User: What chemical problem does this site on the Co2+/Mg2+ efflux protein ApaG pose for an 85-residue minibinder?

The target sequence: MVRQTTQEVTVSADSIFQPQYSDPEKELYVHAYRIRIANDGAHPVQLLSRSWEVIDATGARRLVEGEGVVGQQPVILPGQFHEYTSWVQFETPIGAMQGTYLMKRQSASPRQGGELFQVEVPRFLHVATEVLN

The starting binder: MAKEIKKVTLTVDNENGEPVEKEYTVYGPNIRLFKGPKFFMLNLMVLKGPSLEPESLWMPEEDAEAAKALLSELFGIEIEEEEPV

Predicted structure:
Amino acid sequence: MVRQTTQEVTVSADSIFQPQYSDPEKELYVHAYRIRIANDGAHPVQLLSRSWEVIDATGARRLVEGEGVVGQQPVILPGQFHEYTSWVQFETPIGAMQGTYLMKRQSASPRQGGELFQVEVPRFLHVATEVLN
Amino acid sequence: MAKEIKKVTLTVDNENGEPVEKEYTVYGPNIRLFKGPKFFMLNLMVLKGPSLEPESLWMPEEDAEAAKALLSELFGIEIEEEEPV
């Protein structure tokens, strides 16, 4: 599990190898990952988009960007959190992900617009349990 | 697309990849299905006490087709298969 705070938003990430959906003989390694996004600030924040760098053990890197996370752009109230699960696949038994979320912090005054900012997701590893021997 | 609460029983994979039947109190219509290489992930909102919470359910293709058909009929919606990240 990794954790990082950016501008009063704390992101936690972890990964669980899914042997039942993997096939090492075909170089298919599937991991479920869980993200928790906690709002430690005083104003609501909304997740707008994500940007992922996915890095496998061959050194191959790919960028994945899109609106929301698993089809949602959650508004997270002060002291609350949003959790979601997704997956990633690699051709190698070890890989990594890292990235950012684009967030909007709502103003206390309805006459003031919201503030856009990026929240960092620290690099976290995806390790197939079979390689831990 | 009406926002409704329905109790449904779905066949889902447990943590060992074994199919089990579980009942959910589903809040529609925000139901999304994502295709993986050897599985599907069904995302839906469920009512747990006073809280409305997202749930991610994993299943093979046969069970995903069954869940899609059931939930589409119950909520009067079309559930599209999406490719994630």

Advisor: The binder must cover exposed aromatic and aliphatic side chains, including the target's Tyr21, Val30, Val70 and Trp87, while accommodating the polar groups among them. All structures and binding effects here are computed predictions, not experimental measurements.

User: The first candidate carries Lys38Arg + Trp58Phe + Pro84Gly. In the binder, loop residue Lys38 rests against target Leu28, strand residue Trp58 against target Tyr21, Ala32 and Trp87, and loop residue Pro84 against that same Trp87. What happens?

Advisor: The modelled interface improves, making this the running best. Arg38 keeps Leu28 and adds a hydrogen bond to the target's Ser22 backbone. Phe58 trades Ala32 for target Thr85, and Gly84 only grazes Trp87. Binder Val85 now reaches Trp87 and hydrogen-bonds through its backbone to target Arg50. The added polar contacts may help, but no substitution can be credited separately.

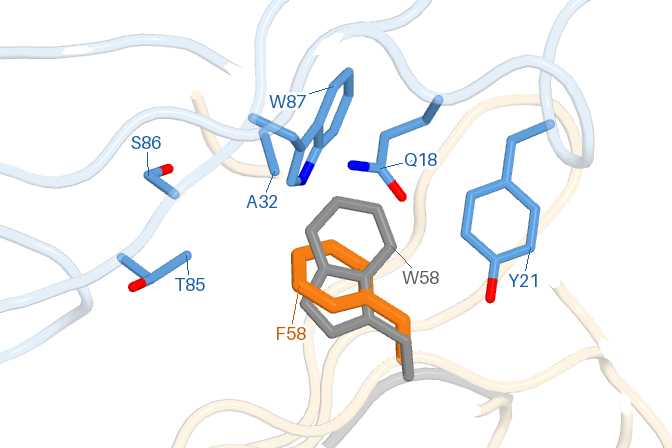
Trp58Phe near target Tyr21, Ala32, Thr85 and Trp87, with the old side chain gray, the new one orange and target residues blue. In every panel, a dashed line is a polar contact in that particular model; the discussion ignores those that don't recur across predictions.

User: What about Phe34Asn + Pro37Val + Phe58Gln? Strand residue Phe34 covers target Val70, loop residue Pro37 meets target Leu28, Trp87 and Gln89, and Phe58 meets target Tyr21, Thr85 and Trp87.

Advisor: Computed binding goes down sharply, with no reliable placement for the binder. Swapping aromatic rings for amides probably strips away hydrophobic cover, and losing proline may loosen the loop.

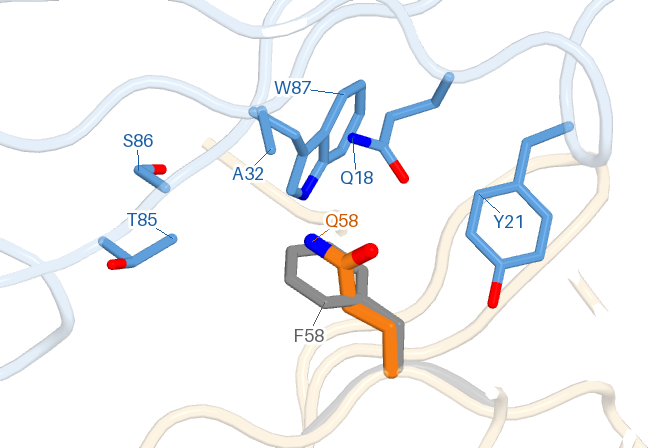
Phe58Gln, overlaid on the earlier design's pose, near target Tyr21, Thr85 and Trp87.

User: And Arg32Asp alone? This strand arginine lies against target Gly71 and hydrogen-bonds to its backbone.

Advisor: It is expected to hurt. Asp32 loses Gly71 and only brushes target Val70. Aspartate is short and cannot donate a hydrogen bond to a backbone carbonyl, which likely explains the loss.

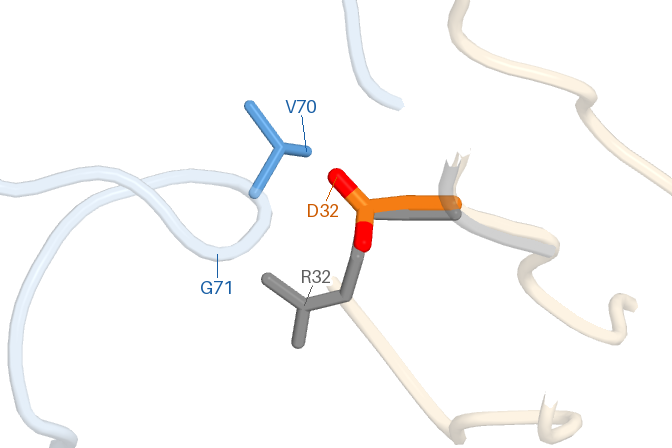
Arg32Asp beside target Val70 and Gly71.

User: Take Arg32Ser + Arg38Glu + Asn43Asp. The arginines bond to the target backbone at Gly71 and Ser22, respectively, while strand residue Asn43 skims target Val70 and Gln72.

Advisor: This scores far below the running best, and its binding geometry is uncertain. Both arginine hydrogen bonds are presumably lost, and the added negative charge may suit a target bearing Asp23 poorly.

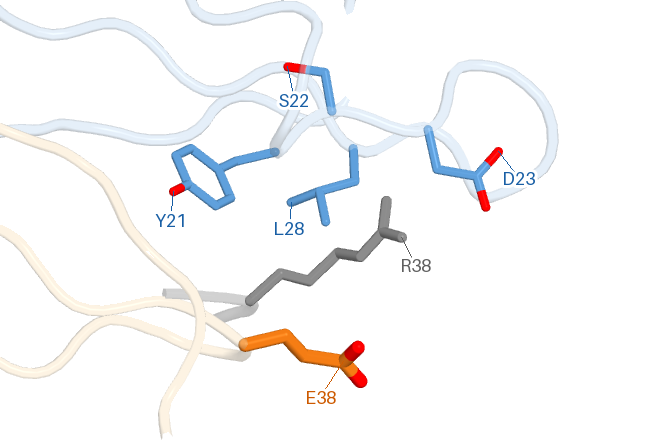
Arg38Glu near target Ser22, Asp23 and Leu28.

User: How does Phe34Leu + Arg38Ile + Gly84Asp fare? Phe34 sits on target Val70, Arg38 engages target Ser22 and Leu28, and Gly84 is marginally in touch with target Trp87.

Advisor: The modelled interface deteriorates severely, leaving no dependable pose. Isoleucine cannot reproduce arginine's hydrogen bond, leucine offers less surface than phenylalanine, and aspartate puts charge near Trp87. Any of these could contribute.

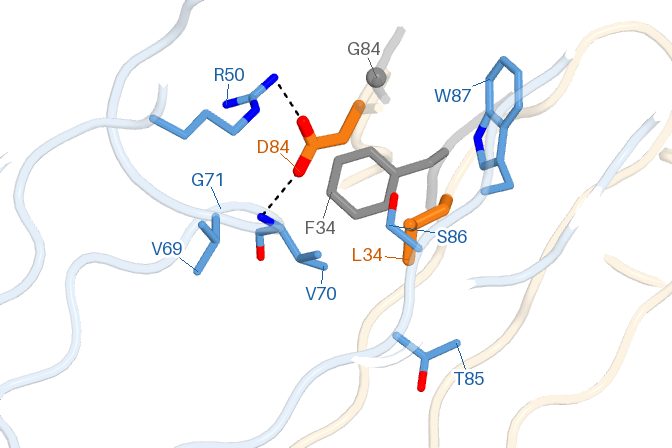
Phe34Leu + Gly84Asp with target Arg50, Val70 and Trp87.

User: What does Asp13Met do? Asp13, on the binder's first strand, touches target Tyr21 and hydrogen-bonds to it.

Advisor: Computed binding goes down. Met13 makes only glancing contact with Tyr21. The carboxylate probably accepts a hydrogen bond from the tyrosine hydroxyl, a role methionine fills poorly.

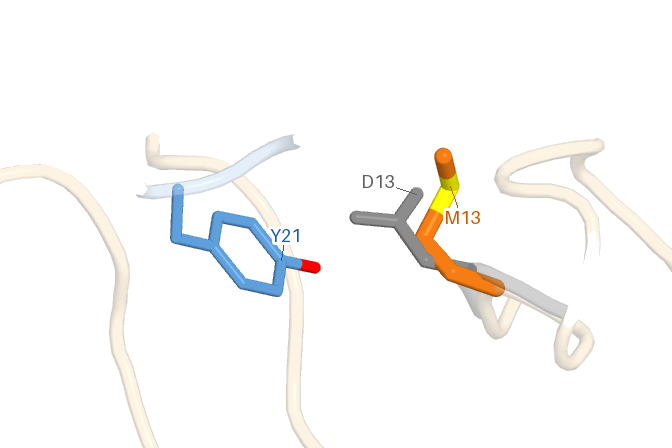
Asp13Met beside target Tyr21.

User: Consider Phe39Asp + Asn43His + Val85Ala. Loop residue Phe39 nestles among target Tyr21, Val30 and Trp87, and Asn43 skims target Val70 and Gln72. The binder's terminal Val85 touches target Val64 and Trp87, its backbone bonded to target Arg50.

Advisor: The combination is expected to hurt greatly, and no convincing pose emerges. Placing a carboxylate in a hydrophobic patch makes Phe39Asp the leading suspect, though it is not isolated.

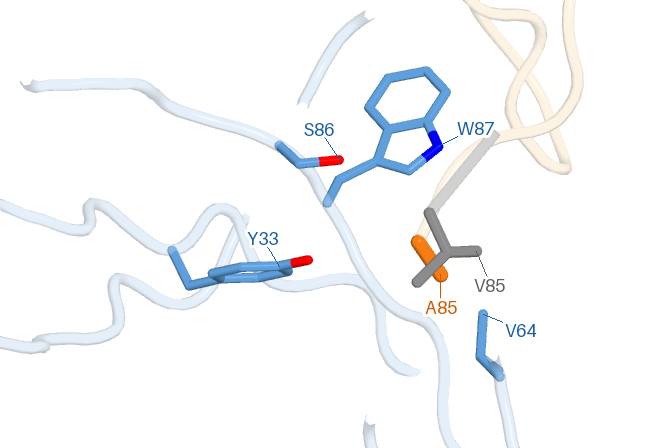
Val85Ala near target Val64 and Trp87.

User: And Arg38Leu + Asn43Ala + Ala66Lys? Arg38 contacts target Ser22 and Leu28, Asn43 lightly meets target Val70 and Gln72, and helical Ala66 has no lasting target contact.

Advisor: It scores far below the running best and cannot be docked with confidence. Leucine lacks arginine's charge and hydrogen-bond donors, while Lys66 might disturb the binder's own fold. Their shares are unclear.

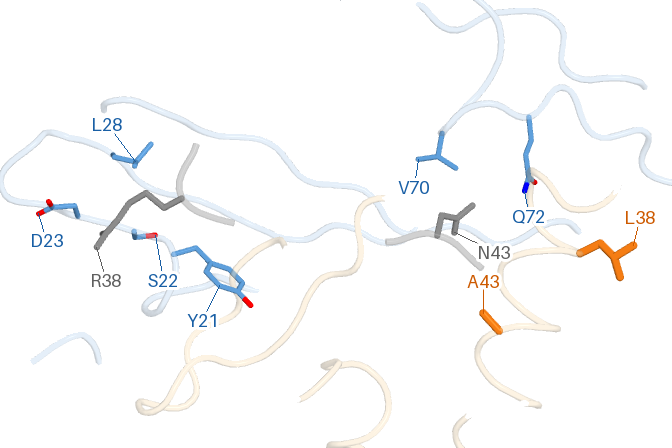
Arg38Leu + Asn43Ala, overlaid on the earlier design's pose, near target Ser22, Leu28, Val70 and Gln72.

User: What of Asp13Val + Gly17Asn + Arg32Leu? Asp13 bonds to target Tyr21, strand residue Gly17 grazes target Gln20, and Arg32 bonds to the target's Gly71 backbone.

Advisor: The modelled interface deteriorates. Val13 scarcely reaches Tyr21, Asn17 settles against Gln20, and Leu32 still touches Gly71 but without a hydrogen bond. Contact alone apparently does not replace the polar interactions, consistent with the single substitutions at 13 and 32.

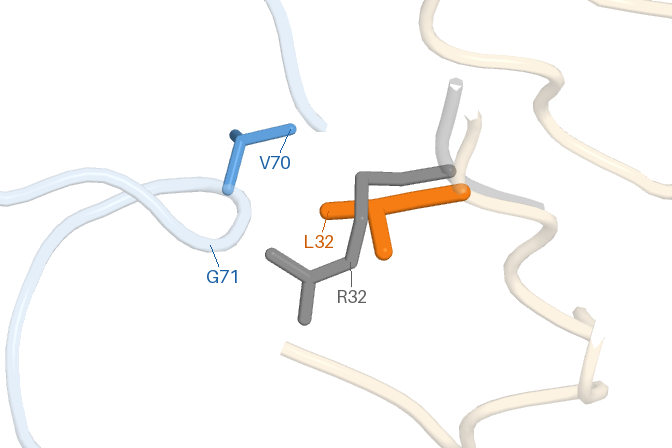
Arg32Leu beside target Val70 and Gly71.

User: How about Asn43Ala by itself, given the asparagine's faint contact with target Val70 and Gln72?

Advisor: Computed binding goes up, and this becomes the running best. Ala43 just brushes Val70, so new contacts do not explain the gain. Removing an unpaired amide beside a hydrophobic residue may help. The earlier loss with Arg38Leu + Asn43Ala + Ala66Lys thus probably comes from the other substitutions.

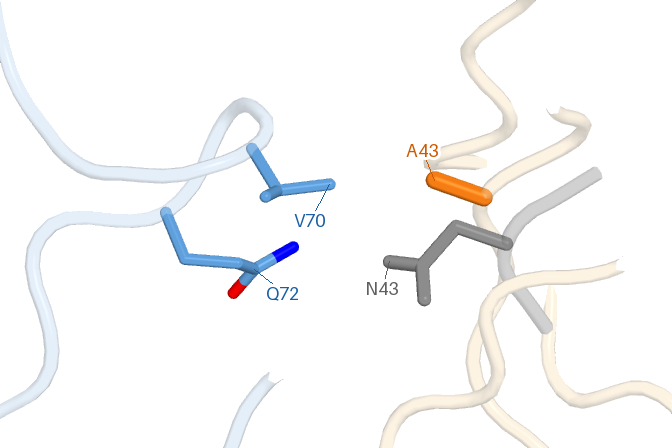
Asn43Ala near target Val70 and Gln72.

User: Next is Pro29Ala + Phe40Tyr + Met45Glu. Loop residue Pro29 and strand residue Phe40 make no persistent target contact, and strand residue Met45 grazes target Gln72.

Advisor: This candidate scores above the running best and replaces it. Ala29 and Tyr40 remain away from the target, and Glu45 still only grazes Gln72. The contacts leave the gain unexplained; an effect on the binder's own fold is possible.

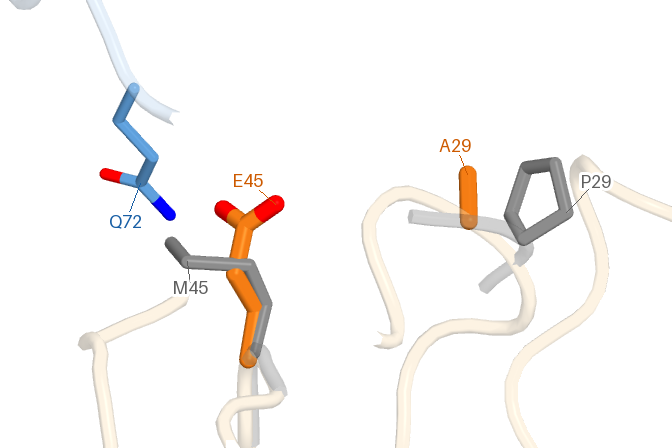
Met45Glu + Pro29Ala, with target Gln72.

User: And Asn14Asp + Glu23Thr + Ile79Leu? The first two lie on binder strands and the third in a loop, none in steady contact with the target.

Advisor: Computed binding is essentially unchanged, so the running best stays. The new residues also remain clear of the target, which probably explains the tolerance.

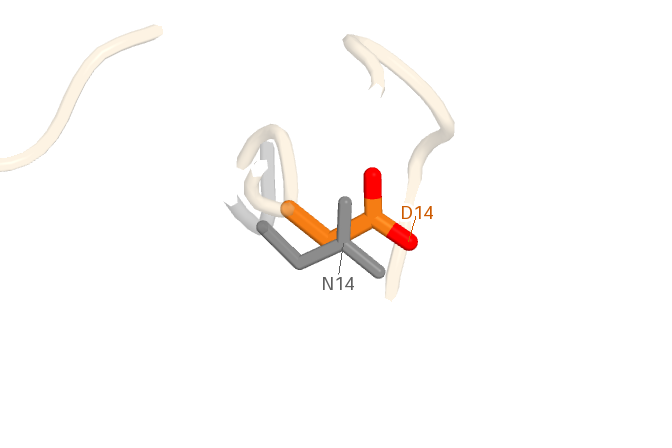
Asn14Asp, with no target residue close enough to draw.

User: What happens with Asp13Phe + Ser56Gly + Phe58Asn? Asp13 bonds to target Tyr21. In the running best, strand residue Ser56 touches target Thr85 and bonds to its backbone, while Phe58 lies against target Tyr21, Thr85 and Trp87.

Advisor: The modelled interface deteriorates drastically, with no trustworthy pose. The substitutions remove hydrogen-bonding side chains at 13 and 56 and the ring at 58, plausibly weakening the hold on both Tyr21 and Thr85.

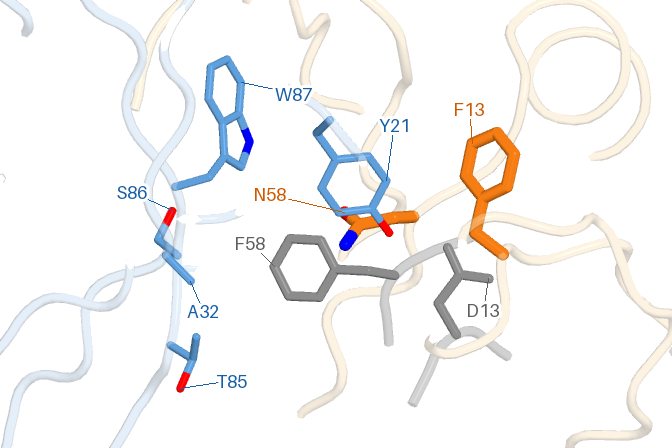
Phe58Asn + Asp13Phe near target Tyr21, Thr85 and Trp87.

User: Consider Phe34Gln + Phe39Met + Met41Thr. Phe34 covers target Val70, Phe39 meets target Tyr21, Val30 and Trp87, and strand residue Met41 spans target Val70, Ser86 and Trp87.

Advisor: Together they are expected to hurt badly, and the binder's position is unresolved. Smaller or more polar side chains probably leave the hydrophobic surface poorly covered.

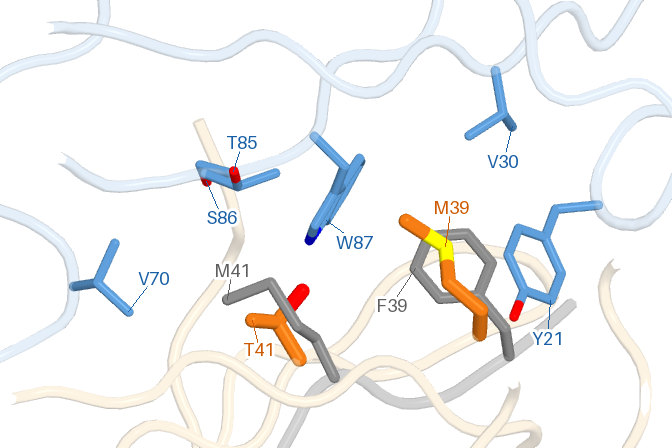
Phe39Met + Met41Thr among target Tyr21, Val30, Val70 and Trp87.

User: What about Lys35Arg + Arg38Thr + Phe39Val? Strand residue Lys35 skims target Trp87. Arg38 now touches target Leu28 and forms a salt bridge with target Asp23, and Phe39 contacts target Tyr21, Val30 and Trp87.

Advisor: Computed binding goes down steeply. Arg35 still skims Trp87. Thr38 keeps Leu28 and bonds to the Tyr21 backbone but loses the salt bridge, while Val39 retains only Tyr21. Elsewhere, binder Arg32 loses its bond to Gly71, binder Val85 leaves Trp87 for target Val64 and Val88, and binder Phe58 gains target Ala32. The shortened loop side chains seem to shift the interface, with the new contacts failing to compensate.

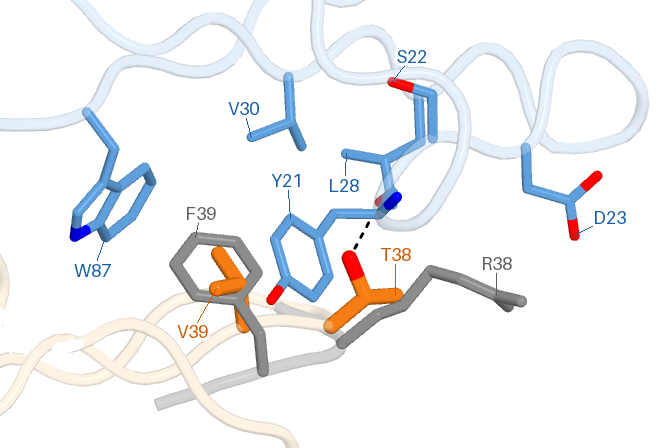
Arg38Thr + Phe39Val near target Tyr21, Asp23, Leu28, Val30 and Trp87.

User: And Arg38Glu + Phe58Leu + Met59Ser? Arg38 pairs with target Asp23, Phe58 meets target Tyr21, Thr85 and Trp87, and strand residue Met59 brushes Tyr21.

Advisor: This scores far below the running best, with no credible binding arrangement. Glu38 would be expected to repel Asp23, and leucine may fill the space between the target's rings less well than phenylalanine.

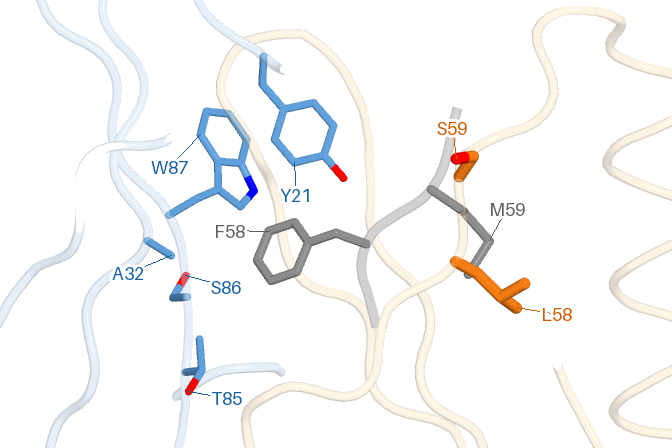
Phe58Leu + Met59Ser, overlaid on the earlier design's pose, near target Tyr21, Thr85 and Trp87.

User: Which design is best overall?

Advisor: The one carrying Pro29Ala + Lys38Arg + Phe40Tyr + Asn43Ala + Met45Glu + Trp58Phe + Pro84Gly. Its computed binding is far above that of the starting binder, and its interface is predicted with confidence.

Its sequence: MAKEIKKVTLTVDNENGEPVEKEYTVYGANIRLFKGPRFYMLALEVLKGPSLEPESLFMPEEDAEAAKALLSELFGIEIEEEEGV

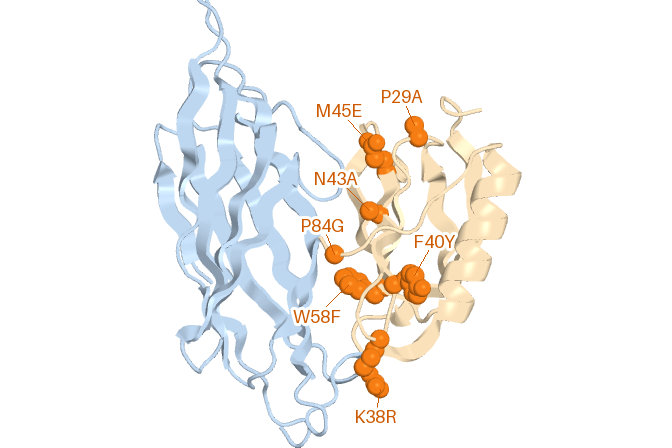
The final complex, with the target pale blue, the binder pale orange and side chains that differ from the start as orange spheres.

User: What does this target want from a binder?

Advisor: The predictions favor a hydrophobic center with polar anchors around it. Binder Phe39 and Phe58 cover target Tyr21 and Trp87, Phe34 and Met41 cover target Val70, and Pro37 and Val85 add contact with Trp87. The evidence for these positions comes from combined substitutions, so their individual weights are uncertain.

Around that center, the predictions favor aspartate at 13 for target Tyr21 and arginine at 32 for the target's Gly71 backbone, each supported by a single substitution, along with alanine over asparagine at 43. Arginine at 38 for target Asp23 and serine at 56 for the target's Thr85 backbone also appear useful, though neither is isolated. The predictions argue against shrinking the central side chains or making them polar, replacing the anchors with hydrophobic residues, and putting acidic residues at 32 or 38.